# A nanobody interface on phosphoenolpyruvate–glycerone phosphotransferase

The surface covered by this nanobody consists of a β-strand, neighbouring helices and nearby loops on phosphoenolpyruvate–glycerone phosphotransferase from Vibrionaceae. All structures and outcomes described here are model predictions, not experimental results.

Target sequence: MNNPISLVIVSHSRLVAQGVADMATQIVTDAVPIAWTGGASDGQLGCNADAIYDAITSVWSPAGVAIFVDMGSTELNSEVAIDMLSPEKAKVVRIIDAPLVEGVIVASYKAVAGGSLKQVELAANELNHAGG

Starting nanobody: ELQLVESGGGLVQAGGSLTVSCAASGRTSNIGAMGWSRQAPGKERELVAGITGNGVAHYADSVKGRFTISRDNAKNTLYLQMNSLKPEDTAMYYCAAAYNVSGDLLDLESYDYWGQGTQVTVSG

Folding the sequences together gives this model.
């Protein structure tokens, strides 16, 4: 029973979010669902809670969803998006405290190896504390 | 490399129905999203429908309730069932795909691979 977690990548920049998602996709291939969002509709920097909600629901998994963000307002908008979910869905969705690129890479390897949401979170969090 | 080939276009009377198809070949595992765009003469290309691998679908307001997008992952085929067709639905219809999923399925820039198109003409 290998029900993988899903990854969601959020950045103020559309190109950053899409590029990090491409890196993750090359690691996990067909094993781990990946969604991304970033930027305003006109291509300017921005962040949209409705788009984050759509990304989460598009890849939602009962095994869990790990959200990676670049900075401040993307985290806040991700919290808003999680609040838009039903309580049952929201309880397996976590914003991971890790650097965006490195965290997604670590999470991709853990997830494709069958890691749980908690194992992925712990591995990615270690990037912050080990570097000190 | 992922290749997309549309088929099923043609001439249909207003009020009629038509289904267009898109066959994917090459690396077809883990196609996270697929979609249909169209370009009418003198107009900009627009996404009309998108669908994820787990079946979450989004539709442009102009086609909602009339068009149905679906995908058969086993056959690597995307479908667009078009009902209650109007002359303004006349366009070249293009299949689109991406391996990862954008939070905006109706944005042209959310898709990385495109087909050559199939013409749908609706006469009144």
């Amino acid at each position: 029973m290998n029900n993988p977690i899903s990854l969601v990548i959020v950045s103020h920049s559309r190109l950053v979010a899409q590029g990090v998602a491409d890196m993750a996709t090359q690691i996990v291939t067909d094993a781990v669902p990946i969604a991304w969002t970033g930027g305003a509709s006109d291509g300017q920097l921005g962040c949209n809670a409705d788009a984050i909600y759509d990304a989460i629901t598009s890849v939602w998994s009962p095994a869990g969803v790990a959200i990676f963000v670049d900075m401040g307002s993307t985290e806040l908008n991700s919290e808003v998006a999680i609040d838009m979910l039903s309580p049952e869905k929201a309880k397996v969705v976590r914003i991971i405290d890790a650097p965006l690129v490195e965290g997604v890479i670590v999470a991709s390897y853990k997830a494709v190896a069958g890691g749980s949401l908690k194992q992925v979170e712990l591995a990615a969090n270690e990037l912050n504390h080990a570097g000190g | 490399e992922l290749q997309l080939v549309e088929s099923g276009g043609g001439l249909v009377q207003a009020g009629g129905s038509l289904t267009v198809s898109c066959a994917a070949s090459g690396r077809t595992s883990n196609i996270g999203a697929m979609g249909w765009s169209r370009q009418a003469p003198g107009k900009e290309r627009e996404l009309v429908a998108g669908i994820t691998g787990n079946g979450v679908a989004h539709y442009a307001d102009s086609v909602k309730g009339r068009f149905t997008i679906s995908r058969d992952n086993a056959k690597n085929t995307l479908y667009l069932q078009m009902n209650s067709l109007k002359p303004e639905d006349t366009a070249m219809y293009y299949c689109a795909a991406a391996y990862n999923v954008s939070g905006d399925l109706l944005d042209l820039e959310s898709y990385d691979y495109w087909g050559q198109g199939t013409q749908v003409t609706v006469s009144g």

Numbering is sequential along each chain and follows no antibody scheme. Mutations are always in the binder, within its complementarity-determining regions (CDRs). Each variant is made from the best design so far and compared with it.

## CDR3 along the strand, CDR2 at a helix

Ser102→Ile replaces a CDR3 serine that rests against target Trp36. The variant is predicted to bind far less tightly than the starting design. It has no reliable docked position, so contacts cannot explain the loss, although isoleucine may be too bulky here.

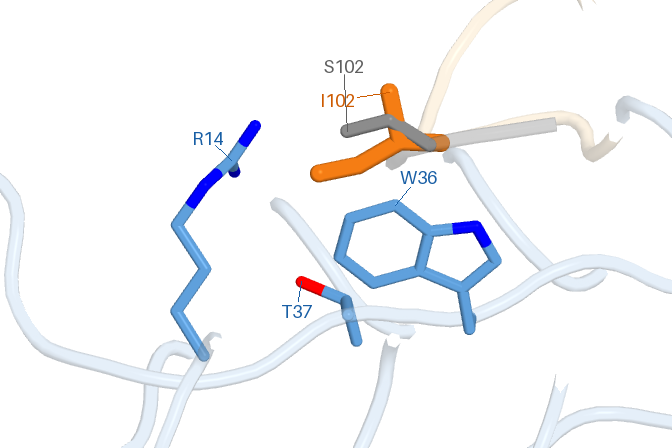
Ser102→Ile, with the old side chain gray, the new one orange, and target Arg14, Trp36 and Thr37 blue. These views use one predicted model apiece and draw its polar contacts as dashes; the text goes by what most predictions agree on, which may be fewer bonds.

Asn100→Thr changes a CDR3 residue that contacts target Ala21, Ile34 and Trp36 and hydrogen-bonds to Thr25 and Trp36. The computed outcome is a much more stable complex, and the mutation is carried forward. Threonine retains only the Ile34 packing and the Trp36 hydrogen bond, which suggests that a compact fit matters more here than extensive contact.

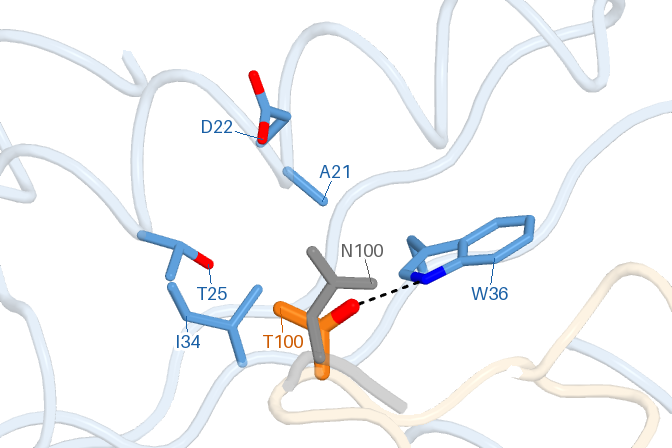
Asn100→Thr beside target Ala21, Thr25, Ile34 and Trp36.

Thr100→Tyr alters that same threonine, while Ser110→Gly removes a CDR3 side chain that grazes target Arg14. Under these mutations, predicted affinity falls sharply. The model cannot place the binder with confidence. Crowding by the tyrosine ring is plausible, but its effect cannot be separated from that of glycine.

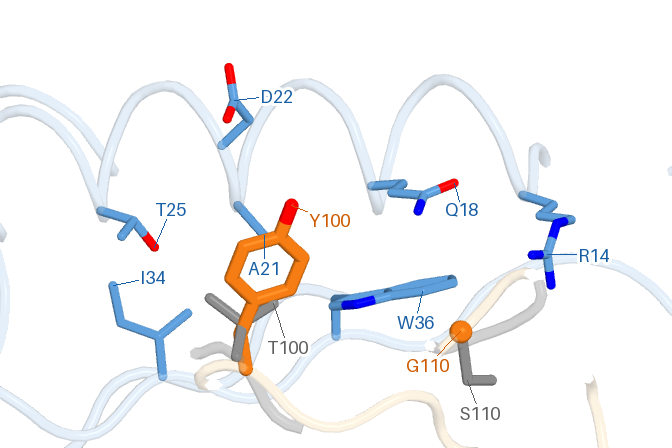
Thr100→Tyr and Ser110→Gly with target Arg14, Thr25, Ile34 and Trp36.

In CDR2, Asn54→Leu replaces an amide that hydrogen-bonds to the backbone of target Thr57 and Ser58. The variant is expected to lose much of its affinity. Leucine lies against Ser58, but its side chain cannot form hydrogen bonds, probably leaving backbone groups near the end of this helix without a partner.

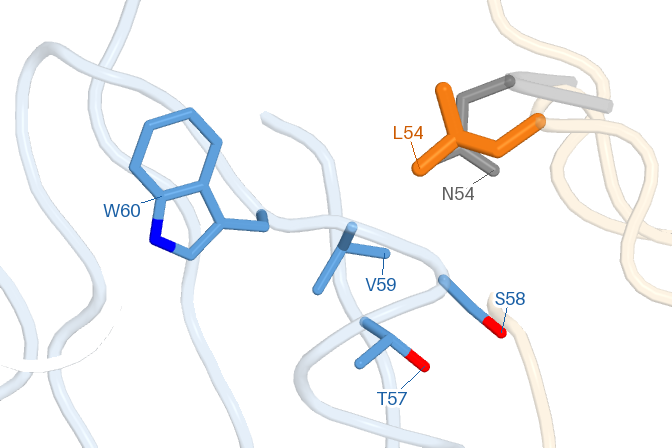
Asn54→Leu beside target Thr57, Ser58, Val59 and Trp60.

Thr100→Leu puts a hydrocarbon where threonine touches target Ile34 and hydrogen-bonds to Trp36. It leaves the modelled hold on the target far looser. No dependable pose emerges, though added bulk and the missing hydroxyl are both reasonable explanations.

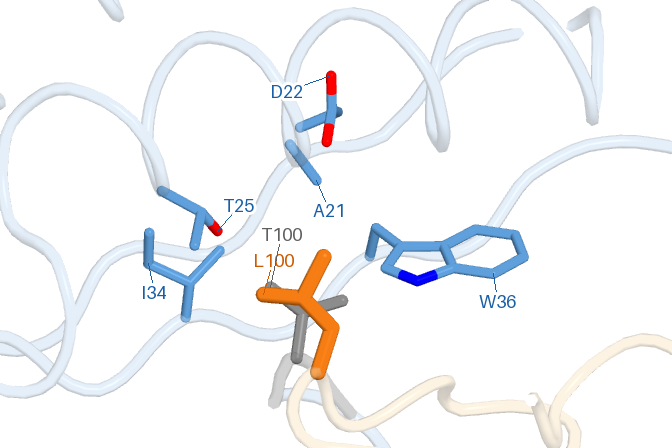
Thr100→Leu near target Ala21, Thr25, Ile34 and Trp36.

Thr100→Asp introduces a charge at the same site, and Asp107→Ile removes the CDR3 carboxylate that forms a salt bridge with target Arg14. The model indicates that the pair greatly weakens the interface. The resulting contacts are uncertain. Burying a charge beside Ile34 could be costly, as could losing the salt bridge.

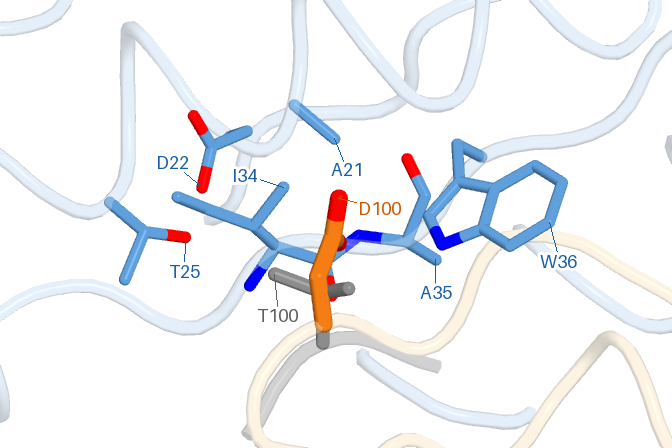
Thr100→Asp, with the variant laid onto the earlier design's pose, near target Thr25, Ile34 and Trp36.

## CDR1 at the loop, CDR2 beside target Ser58

Asn30→Gly removes a CDR1 side chain that lies against target Asp30 and hydrogen-bonds to its backbone. The variant is predicted to bind more tightly and becomes the best design so far. Glycine makes little contact with Asp30, while binder Thr100 gains packing against target Thr25. A less constrained CDR1 may allow CDR3 to settle more closely.

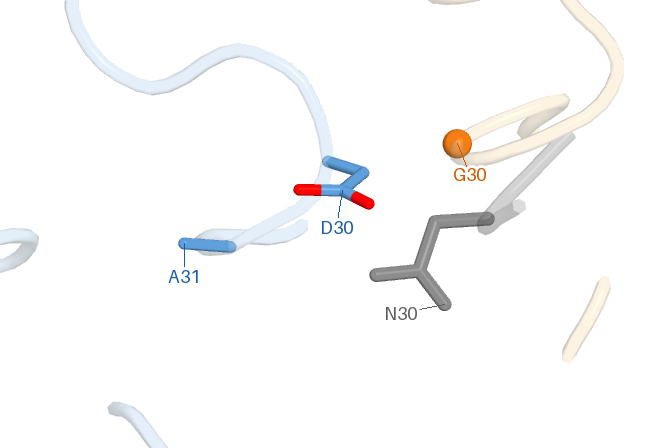
Asn30→Gly opposite target Asp30 and Ala31.

Thr52→Ala shortens a CDR2 residue that contacts target Ser58, and Asp112→Asn neutralizes a CDR3 residue that brushes target Gln18. Together they stabilize the computed complex, and both are carried forward. Ala52 still meets Ser58, Asn112 has no persistent target contact, and binder Ser110 now packs against target Trp36. The binder may sit more snugly, but neither mutation can be credited alone.

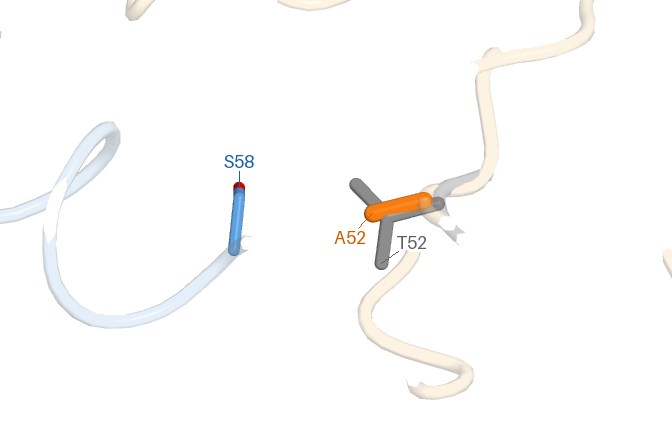
Thr52→Ala beside target Ser58.

## The surface around target Trp36 and Arg14

Ser102→Arg places a long, positive side chain where serine meets target Trp36. Predicted affinity moves steeply downward. The arginine contacts Trp36 and target Arg14, bringing like charges together. Binder Asp107 loses its salt bridge to Arg14, and binder Thr100 loses its packing against target Ala21 and Thr25. Since uncharged isoleucine also fares badly here, bulk is a likely cause, with repulsion adding to it.

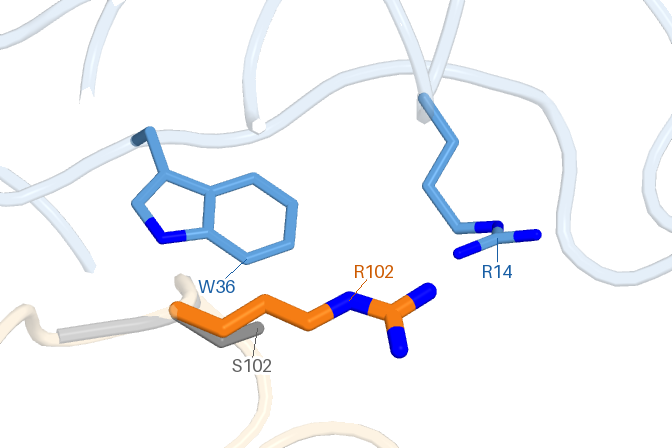
Ser102→Arg with target Arg14 and Trp36.

Thr100→Ile changes a residue that now touches target Ala21, Thr25 and Ile34 and hydrogen-bonds to Trp36. A large loss of affinity is expected. Isoleucine packs against all these residues but lacks the hydrogen bond. Elsewhere, binder Ser29 and Ser110 lose their packing against target Asp30 and Trp36 respectively, although binder Glu109 gains a salt bridge to target Arg14. Isoleucine shares threonine's β-branching, so threonine's advantage probably lies in its hydroxyl and smaller size.

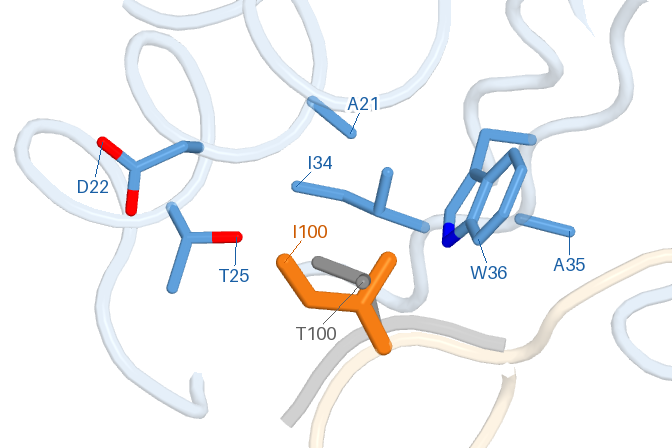
Thr100→Ile among target Ala21, Thr25, Ile34 and Trp36.

Val56→Ser alters a CDR2 residue in marginal contact with target Thr57 and Ser58, while Ser110→Ile enlarges a residue resting on target Trp36. The pair leaves the predicted hold much looser. With no trustworthy pose, the contacts offer no explanation, and either mutation could be responsible.

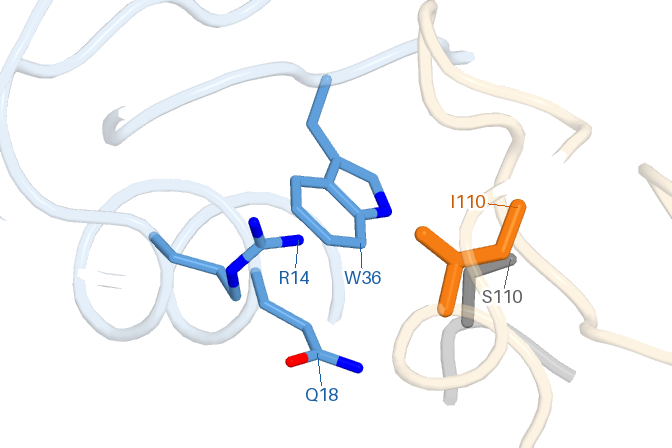
Ser110→Ile near target Arg14, Gln18 and Trp36.

Asp107→Trp exchanges the salt-bridge partner of target Arg14 for an aromatic residue. According to the model, this weakens the interface. Tryptophan lies against Arg14, and binder Glu109 gains a backbone hydrogen bond to target Gln18. These contacts apparently fall short of replacing the charge pair.

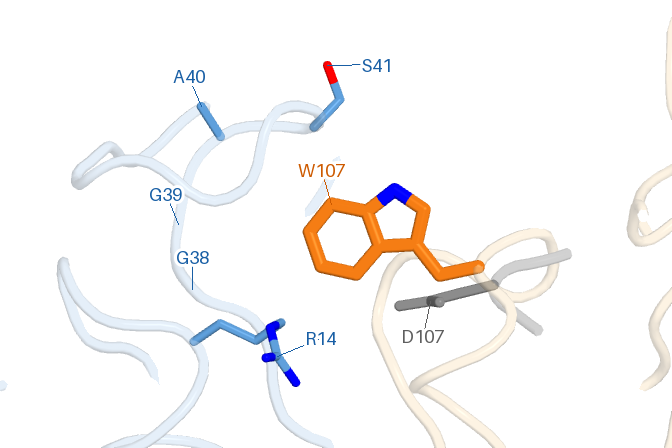
Asp107→Trp beside target Arg14 and Gly38 through Ser41.

## The target's Asp30 loop and the adjoining strand

Gly30→Pro stiffens CDR1 where it skims target Asp30, and Ser102→Gly removes a side chain that contacts target Trp36. The variant is modelled to bind far less tightly than the best design so far. Proline packs against Asp30, whereas glycine scarcely reaches Trp36. Binder Ser29 loses its hydrogen bond to Asp30, and binder Thr100 and Ser110 lose packing against target Thr25 and Trp36 respectively. Binder Glu109 gains a backbone hydrogen bond to target Gln18. Either a stiffer CDR1 or a more flexible CDR3 might disturb the fit.

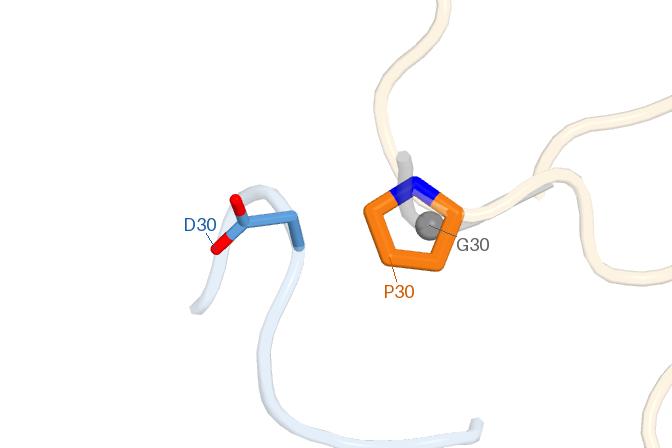
Gly30→Pro opposite target Asp30.

Ser29→Arg replaces a CDR1 serine that touches and hydrogen-bonds to target Asp30, while Glu109→Asp shortens a CDR3 residue in faint contact with target Arg14 and Gln18. The computed stability of the complex is about the same, and neither mutation is kept. Arg29 packs against Asp30 and forms a salt bridge with it, while Asp109 remains peripheral. One polar interaction may simply substitute for another.

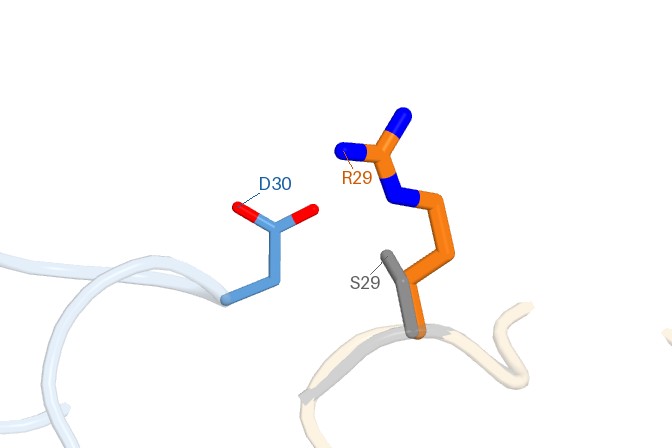
Ser29→Arg beside target Asp30.

Ser102→Arg and Gly103→Lys change neighbours that meet target Trp36, the serine by packing and the glycine by a hydrogen bond between backbones. Under this pair, predicted affinity drops greatly. No convincing bound arrangement is found. Arg102 alone already causes a large predicted loss, so the contribution of lysine remains unknown.

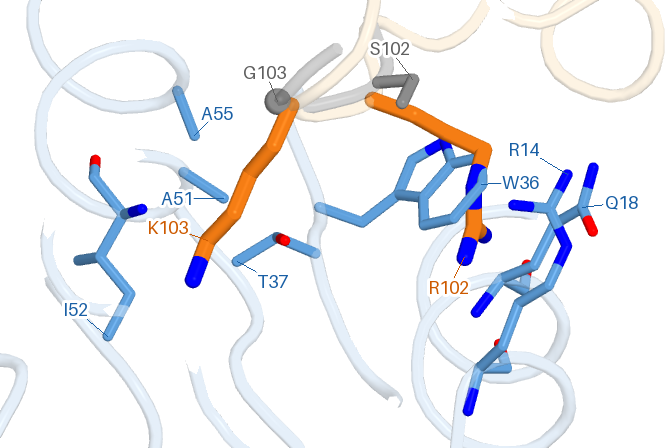
Ser102→Arg and Gly103→Lys, with the variant laid onto the earlier design's pose, near target Arg14, Trp36 and Thr37.

Val101→Phe enlarges a CDR3 residue whose backbone pairs with that of target Ile34 and Trp36, and which packs against target Ala35 and Val59. The variant is expected to lose a great deal of affinity. Phenylalanine keeps the packing and reaches target Ser58, but only the Trp36 backbone bond survives. The ring probably pushes the loop partly off the strand.

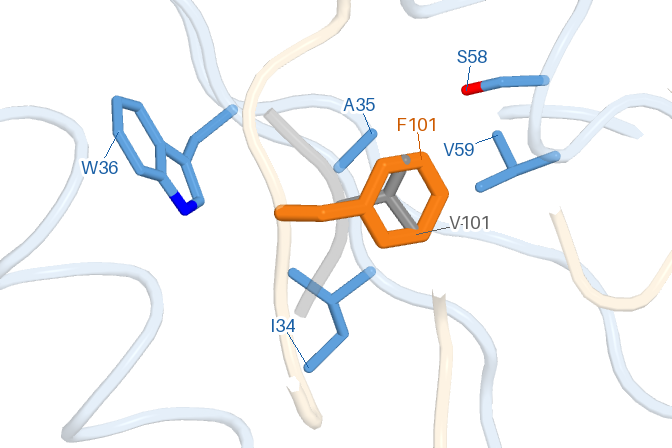
Val101→Phe among target Ile34, Ala35, Trp36, Ser58 and Val59.

## The interface as a whole

The best design overall carries Asn30→Gly, Thr52→Ala, Asn100→Thr and Asp112→Asn. It is predicted to bind far better than the starting nanobody, and its interface is modelled with confidence.

Final sequence: ELQLVESGGGLVQAGGSLTVSCAASGRTSGIGAMGWSRQAPGKERELVAGIAGNGVAHYADSVKGRFTISRDNAKNTLYLQMNSLKPEDTAMYYCAAAYTVSGDLLDLESYNYWGQGTQVTVSG

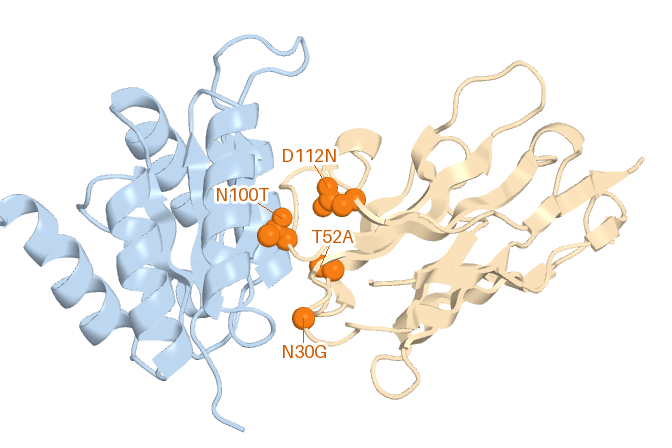
The whole final complex, with the target pale blue, the binder pale orange and side chains that differ from the start as orange spheres.

The predictions favor a binder whose CDR3 lies closely along the target strand from Ile34 to Trp36. Binder position 100 is best served by compact, polar threonine, which hydrogen-bonds to Trp36. Valine at 101 and glycine at 103 provide backbone pairing, and a small serine suits 102. Around this core, the predictions favor aspartate at 107 opposite target Arg14, and asparagine at 54 to bond with the backbone of target Thr57 and Ser58.

Elsewhere in the binder, glycine is preferred to asparagine at 30, while Ala52 and Asn112 are supported only as a pair. Ser110 adds packing against target Trp36, though its role is never isolated. The changes to avoid are larger side chains at 100 through 102 and hydrophobic replacements for the polar residues at 54 and 107.